Mutating a minibinder against a bacterial amidohydrolase

The target is an amidohydrolase from a Pseudonocardiales bacterium.

Target sequence: MSHPGRWARSPVDYHAHLLLPEGDHPPGVLKARCGDLMMTNATRHDQRPPGLTCQRCVFLADSPRHE

Starting binder: GITPKEYLQFLANNAPEVLQQLAELPPKTATKLLKKRIKAIAKVLAGKDDDDDDDFDDIPEDKKKEAKKVLKKELDEIFDDPKKRKKLKKLLNR

However plausible they look, all structures and binding effects here are computed, not measured.

Q: What does Gln21Lys, in the binder's first helix, do to the starting design?

A: Predicted affinity falls steeply. Gln21 rests against target Met39 and hydrogen-bonds to target Asn41, whereas the lysine variant cannot be placed reliably on the target. A long, charged side chain may be hard to accommodate beside the methionine. The starting design remains the parent sequence.

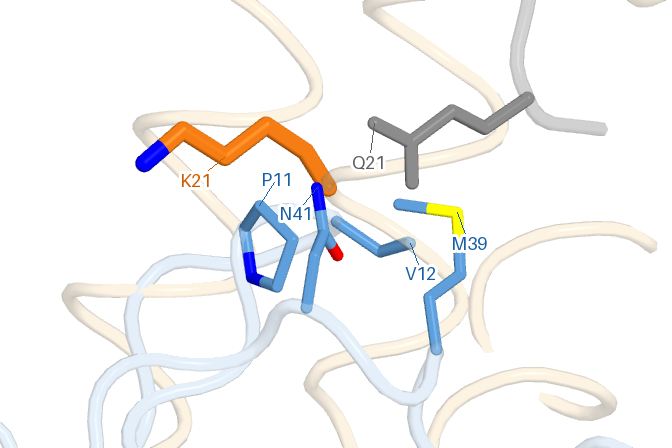
Gln21Lys, overlaid on the earlier pose, with the old side chain gray, the new one orange, and target Pro11, Val12, Met39 and Asn41 blue. Each close-up shows one of several predicted models, with close polar atoms joined by dashes; the text goes by what most predictions agree on, which may be fewer bonds.

Q: How does Lys36Gln, in the second helix, fare?

A: Computed binding goes up. Lys36 forms a salt bridge with target Asp36. Glutamine gives that up but stays against the aspartate, and its amide hydrogen-bonds to the backbone of target Leu37. Binder Lys32 also gains a hydrogen bond to the target's Gly35 backbone and a contact with its Leu37, so the benefit may be spread along this strand. The variant becomes the parent sequence.

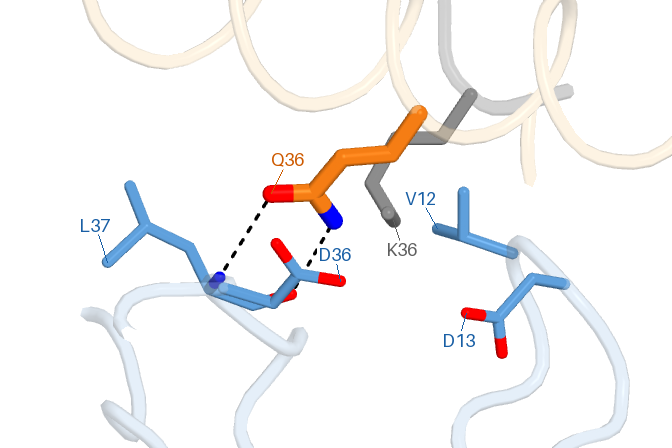
Lys36Gln with target Val12, Asp13, Asp36 and Leu37.

Q: What follows from Asp52Thr, in the binder's acidic loop?

A: It is predicted to be harmless, with no gain either. Both side chains only graze target Gln55, so the lost charge probably matters little. The mutation is not kept.

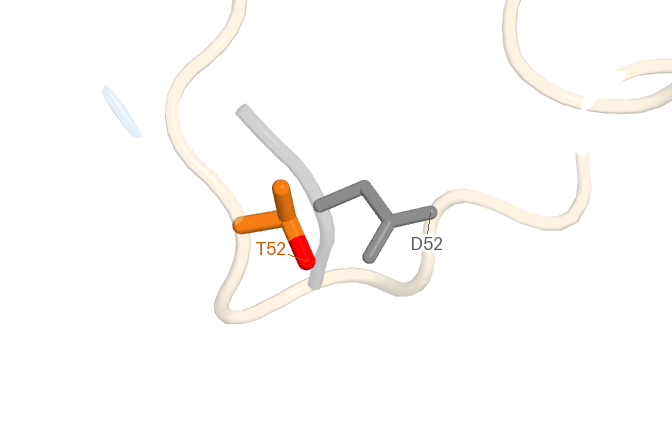
Asp52Thr, with no target residue near enough to draw.

Q: And Asp51Asn, next door?

A: Predicted affinity holds level. Aspartate lies against target Gln55, and the similarly shaped but neutral asparagine touches it more lightly. That contact seems to contribute little, and the parent sequence stays.

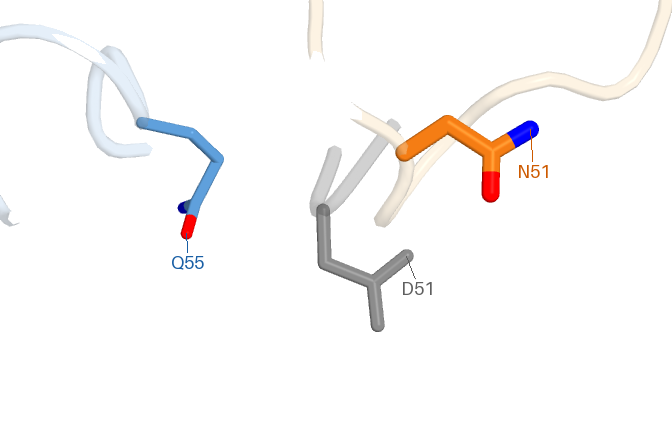
Asp51Asn beside target Gln55.

Q: The next step is Phe10Ile + Gln36Met. What happens?

A: Computed binding hardly moves. Isoleucine takes over phenylalanine's nonpolar contact with target Tyr14. Methionine stays against target Asp36 but loses the hydrogen bond to the target's Leu37 backbone, while binder Asp53 and Asp55 gain salt bridges with target Arg56. Gains and losses may cancel, and neither mutation is adopted.

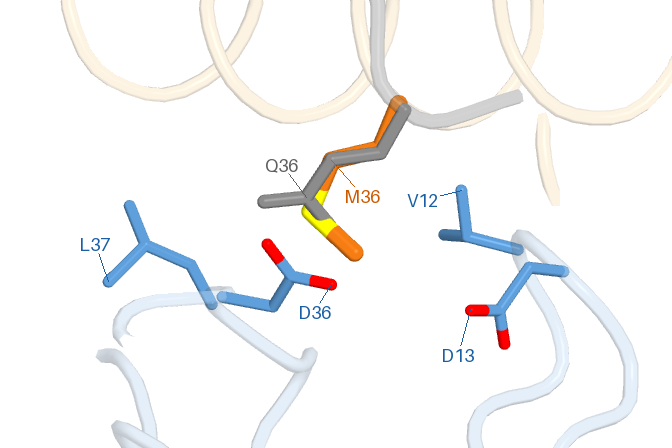
Gln36Met with target Val12, Asp13, Asp36 and Leu37.

Q: What is the effect of Leu22Tyr + Lys32Glu, one in each of the first two helices?

A: The pair is predicted to be very harmful, leaving no dependable bound structure. In the parent sequence, Leu22 meets target Met39 and Lys32 holds the target's Gly35 and Leu37. Tyrosine may crowd the methionine, or glutamate may be repelled by target Asp36, but this step cannot separate them. Both are discarded.

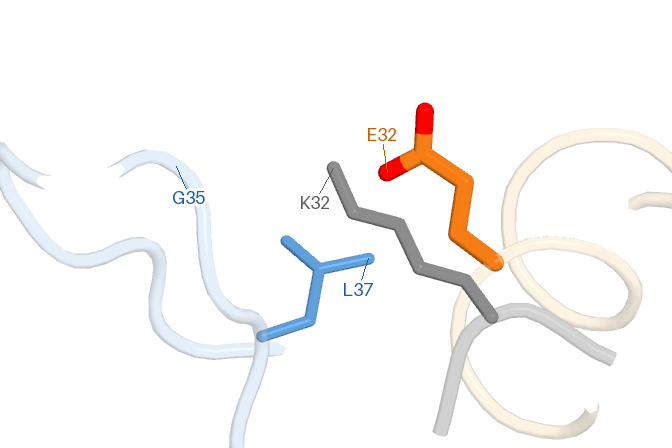
Lys32Glu near target Gly35 and Leu37.

Q: How does Glu17Tyr + Gln36Lys compare with the parent sequence?

A: Predicted affinity falls sharply. Glu17 brushes target Asn41, and tyrosine finds no lasting partner. Lysine regains the salt bridge with target Asp36, but the hydrogen bonds from binder positions 36 and 32 to the target backbone vanish. Reversing the earlier gain may account for part of the drop, though the contacts do not explain its size. The pair is rejected.

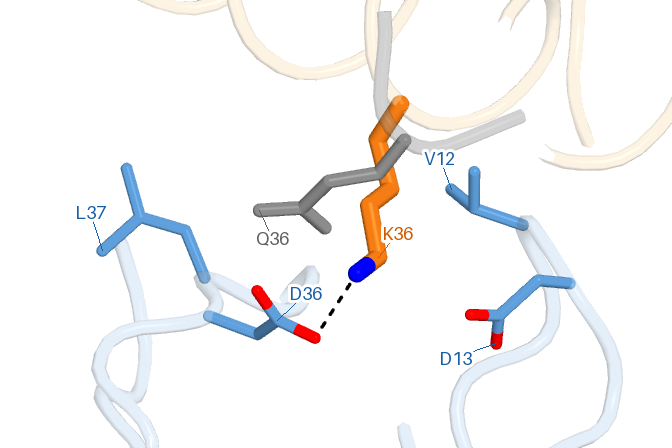
Gln36Lys among target Val12, Asp13, Asp36 and Leu37.

Q: What about Asn14Ile + Lys32Ser?

A: Computed binding goes down. Asn14, in the first helix, hydrogen-bonds to the backbone of target Pro11, which isoleucine can only lean against. The short serine loses Lys32's bond to target Gly35 and scarcely reaches target Leu37. Either lost anchor could be responsible, and neither mutation is kept.

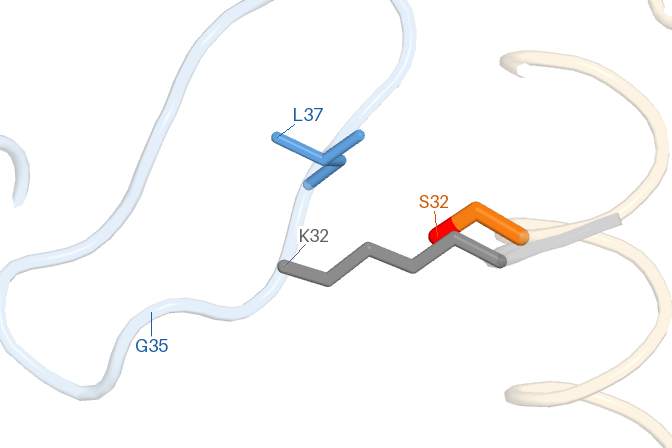
Lys32Ser with target Gly35 and Leu37.

Q: What comes of Leu25Glu, in the loop between the first two helices?

A: It is predicted to be harmful and is dropped. Leucine lightly touches target Gly28. Glutamate skims the target's Pro27, Gly28 and Val29, a nonpolar stretch that probably offers its charge little compensation. Binder Gln21 also loses its hydrogen bond to target Asn41.

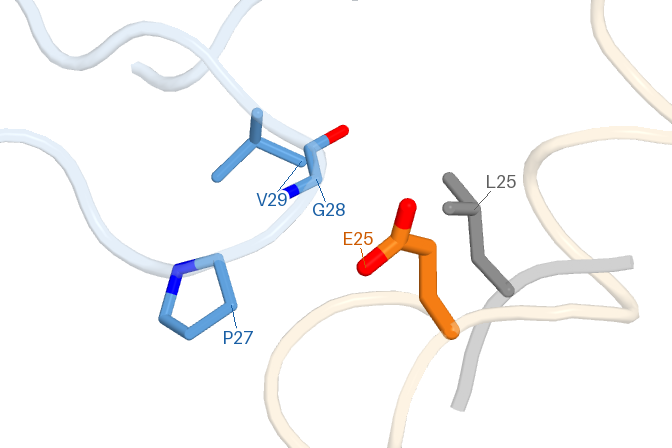
Leu25Glu by target Pro27, Gly28 and Val29.

Q: How does the design respond to Arg37Lys, in the second helix?

A: Predicted affinity falls. Like arginine, lysine lies against target Val12 and hydrogen-bonds to its backbone. However, binder Asn14 loses its bond to target Pro11, and binder Leu33 leaves target Val12. Arginine's broad, flat tip may organize this patch in a way that positive charge alone cannot. Arg37 stays.

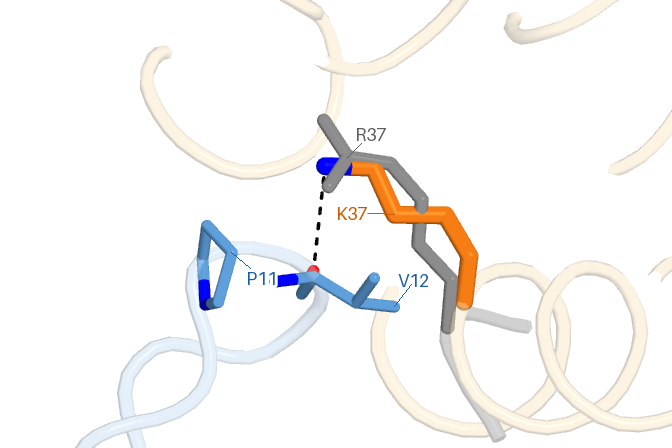
Arg37Lys with target Pro11 and Val12.

Q: Back in the acidic loop, what does Asp50Tyr do?

A: Computed binding is essentially unchanged. Both residues lie against target Leu52, and the backbone hydrogen bond at this position switches from target Gln55 to target His15. The loop seems able to rearrange around a ring without profiting from it. The parent sequence is retained.

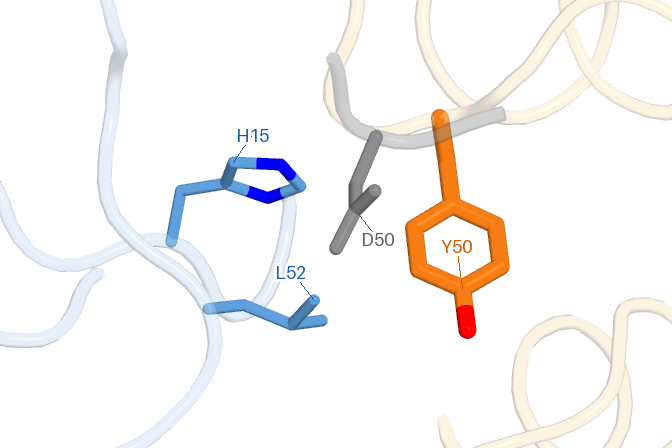
Asp50Tyr near target His15 and Leu52, with the old binder overlaid on the new pose.

Q: What results from Leu11Lys + Ala40Ile?

A: Together they are predicted to be harmful. Leu11, in the first helix, skirts target residues Pro11 through Tyr14, but lysine makes no persistent contact. Isoleucine, in the second helix, touches target Asp13 as alanine does. Binder Asn14 loses its bond to target Pro11 and binder Val18 leaves target Met39, suggesting that the new charge or bulk shifts the first helix. Neither is carried forward.

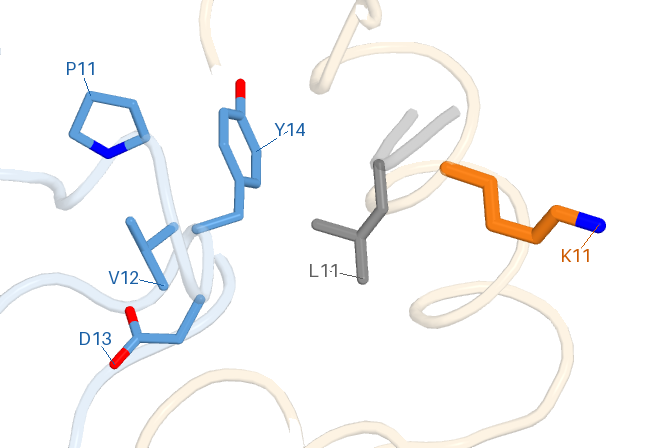
Leu11Lys alongside target Pro11, Val12, Asp13 and Tyr14.

Q: What does Leu11Phe + Arg37Glu bring?

A: Computed binding goes down a long way. Phenylalanine has no stable target contact. Glutamate still touches target Val12 but cannot donate a hydrogen bond to its backbone, and it brings negative charge near target Asp13. Binder Tyr7 also loses its bond to the target's Asp13 backbone and its contacts with target His15 and Leu52. Charge reversal is a plausible cause, though it is not isolated. Both mutations are discarded.

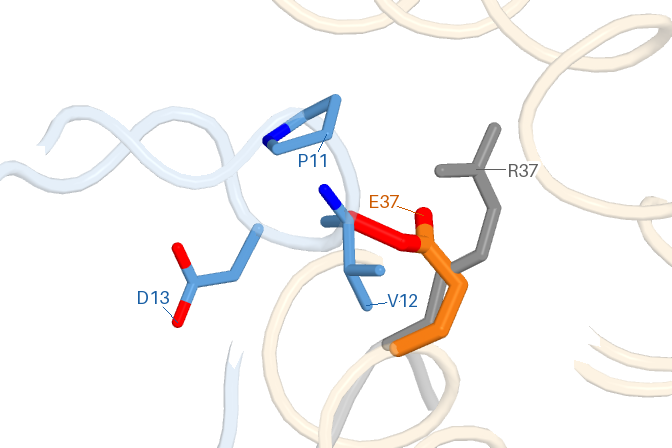
Arg37Glu with target Pro11, Val12 and Asp13.

Q: How does Gln36Lys + Leu75Ile turn out?

A: The pair is predicted to be harmless, and it is not adopted. Position 75, in the third helix, makes no regular target contact with either side chain. Lysine again trades the bond to target Leu37 for the salt bridge with target Asp36, and binder Lys32 lets go of the strand. The contacts do not explain why this costs nothing here, which puts the size of glutamine's advantage in some doubt.

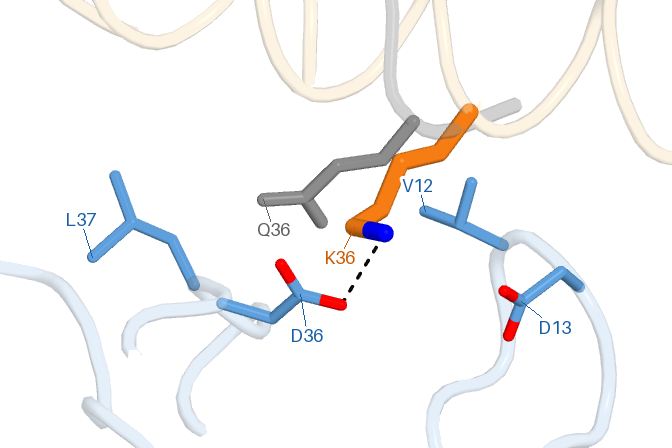
Gln36Lys and target Val12, Asp13, Asp36 and Leu37.

Q: What happens with Phe10Ile + Gln21Gly, both in the first helix?

A: Predicted affinity rises, and this becomes the parent sequence. Isoleucine preserves the contact with target Tyr14. Glycine forfeits the hydrogen bond to target Asn41 and only brushes target Met39, while binder Leu25 settles against target Val29. Removing bulk at position 21 may let the helix sit better, consistent with lysine's poor showing there, but neither mutation is tested alone.

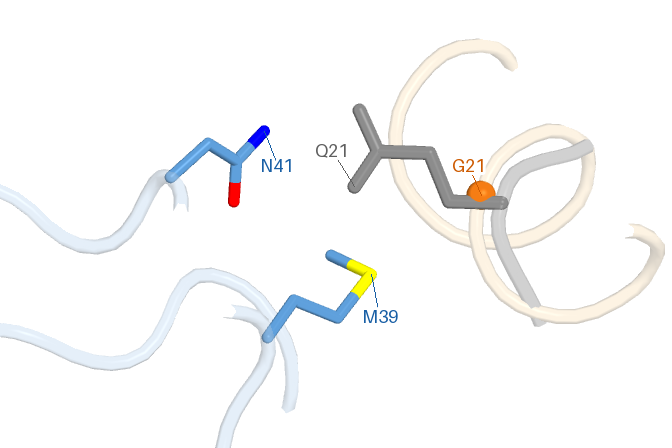
Gln21Gly beside target Met39 and Asn41.

Q: What is the outcome of Leu11Ser + Ala40Glu?

A: The combination is predicted to be severely harmful. Serine loses leucine's light contact with the target's Pro11 to Tyr14 stretch and may weaken the binder's own packing. Glutamate lies against target Asp13, where like charges would repel. Either could contribute, and the parent sequence stands.

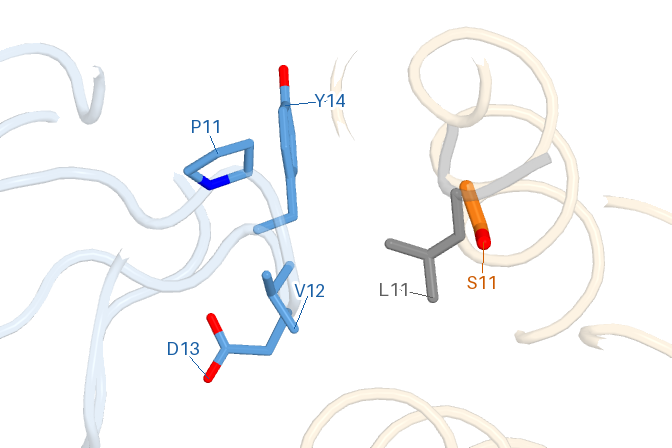
Leu11Ser with target Pro11, Val12, Asp13 and Tyr14.

Q: And Asn14Tyr + Gln36Asn?

A: Computed binding goes down, so neither is kept. Tyrosine touches the target's Pro11 and Tyr14 but loses the hydrogen bond to the proline's backbone. Asparagine, one carbon shorter than glutamine, no longer bonds to target Leu37. Binder Lys32 and Arg37 also lose their bonds to target Gly35 and Pro11, respectively. The added ring contact apparently cannot replace these polar anchors.

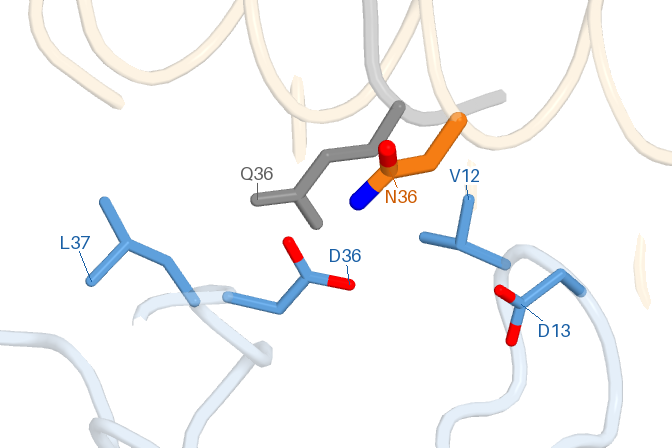
Gln36Asn near target Val12, Asp13, Asp36 and Leu37.

Q: What does Gln20Lys + Thr29Tyr do?

A: It is predicted to be helpful and gives a new parent sequence. Position 20, in the first helix, has no consistent target contact before or after. Thr29, in the second helix, only grazes target Val29 and Leu37, whereas tyrosine's ring lies against both and reaches target Pro26. Binder Leu33 also gains contact with target Met38. Covering this nonpolar patch is the likelier explanation, although Lys20 may contribute.

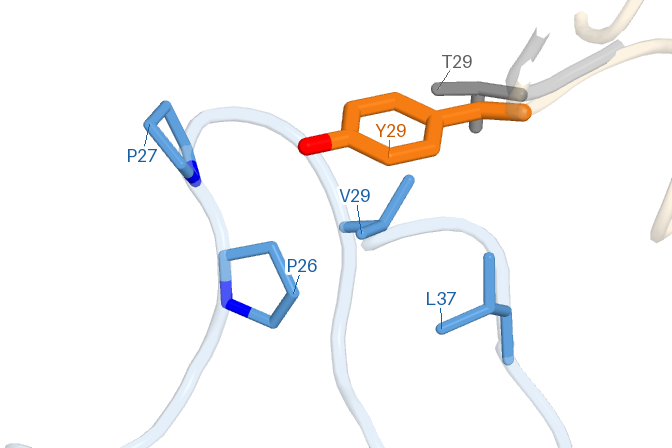
Thr29Tyr with target Pro26, Pro27, Val29 and Leu37.

Q: How does Gln36Lys + Asp53Gly fare?

A: Predicted affinity falls. Lysine once more swaps the bond to target Leu37 for a salt bridge with target Asp36. Glycine removes the acidic loop's Asp53 salt bridge with target Arg56. Binder Lys32 also loses target Gly35, and binder Tyr29 slips off target Pro26. The cost could come from either site, and both mutations are rejected.

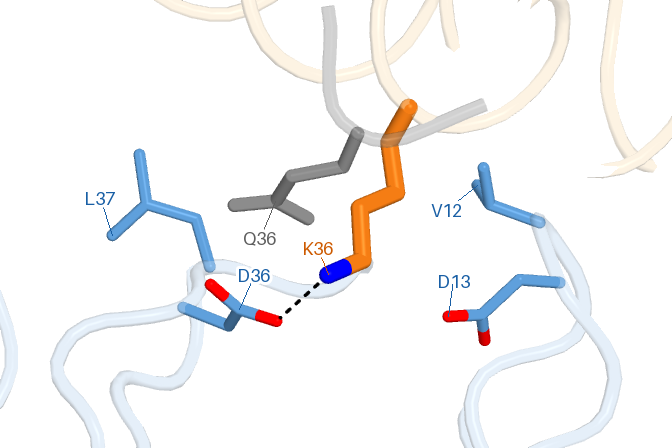
Gln36Lys shown with target Val12, Asp13, Asp36 and Leu37.

The best design overall carries Phe10Ile + Gln20Lys + Gln21Gly + Thr29Tyr + Lys36Gln. Its predicted affinity is far above that of the start, and its interface is modelled with confidence.

Final binder: GITPKEYLQILANNAPEVLKGLAELPPKYATKLLKQRIKAIAKVLAGKDDDDDDDFDDIPEDKKKEAKKVLKKELDEIFDDPKKRKKLKKLLNR

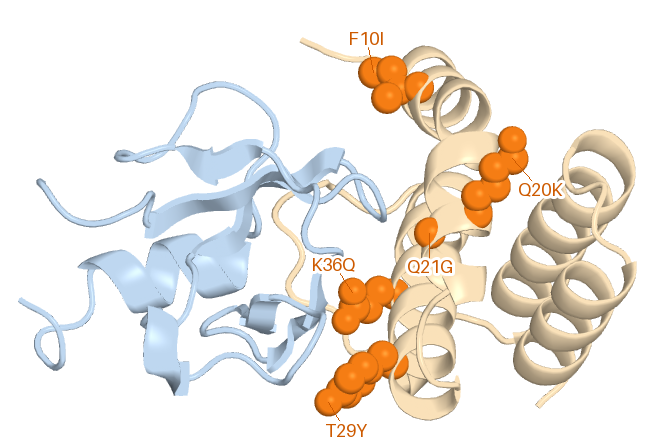
The final complex, with the target pale blue, the binder pale orange, and side chains that differ from the start as orange spheres.

The predictions favor a binder that hydrogen-bonds to the target's exposed backbone. Binder Tyr7, Asn14 and Arg37 do this along target Pro11 to Asp13, and even lysine falls short at position 37. Binder Lys32 and Gln36 do it at target Gly35 and Leu37. Glutamine is the preferred residue at 36, although lysine and methionine are each tolerated in one pairing.

Around these anchors, the predictions favor nonpolar cover: isoleucine or phenylalanine at binder position 10 against target Tyr14, Leu22 against target Met39, Leu25 against target Val29, and a tyrosine ring at 29 across target Pro26, Val29 and Leu37. The best design also keeps Leu11 and has small residues at 21 and 40. Binder positions 50 to 52 tolerate the changes tried, while Asp53 and Asp55 supply negative charge for target Arg56.

The predictions disfavor lysine at binder position 21 and glutamate at 25. Less certainly, since these come only in pairs, they warn against replacing Leu11 or Asn14, putting tyrosine at 17 or 22, and placing glutamate at 32, 37 or 40, near the target's Asp13 and Asp36.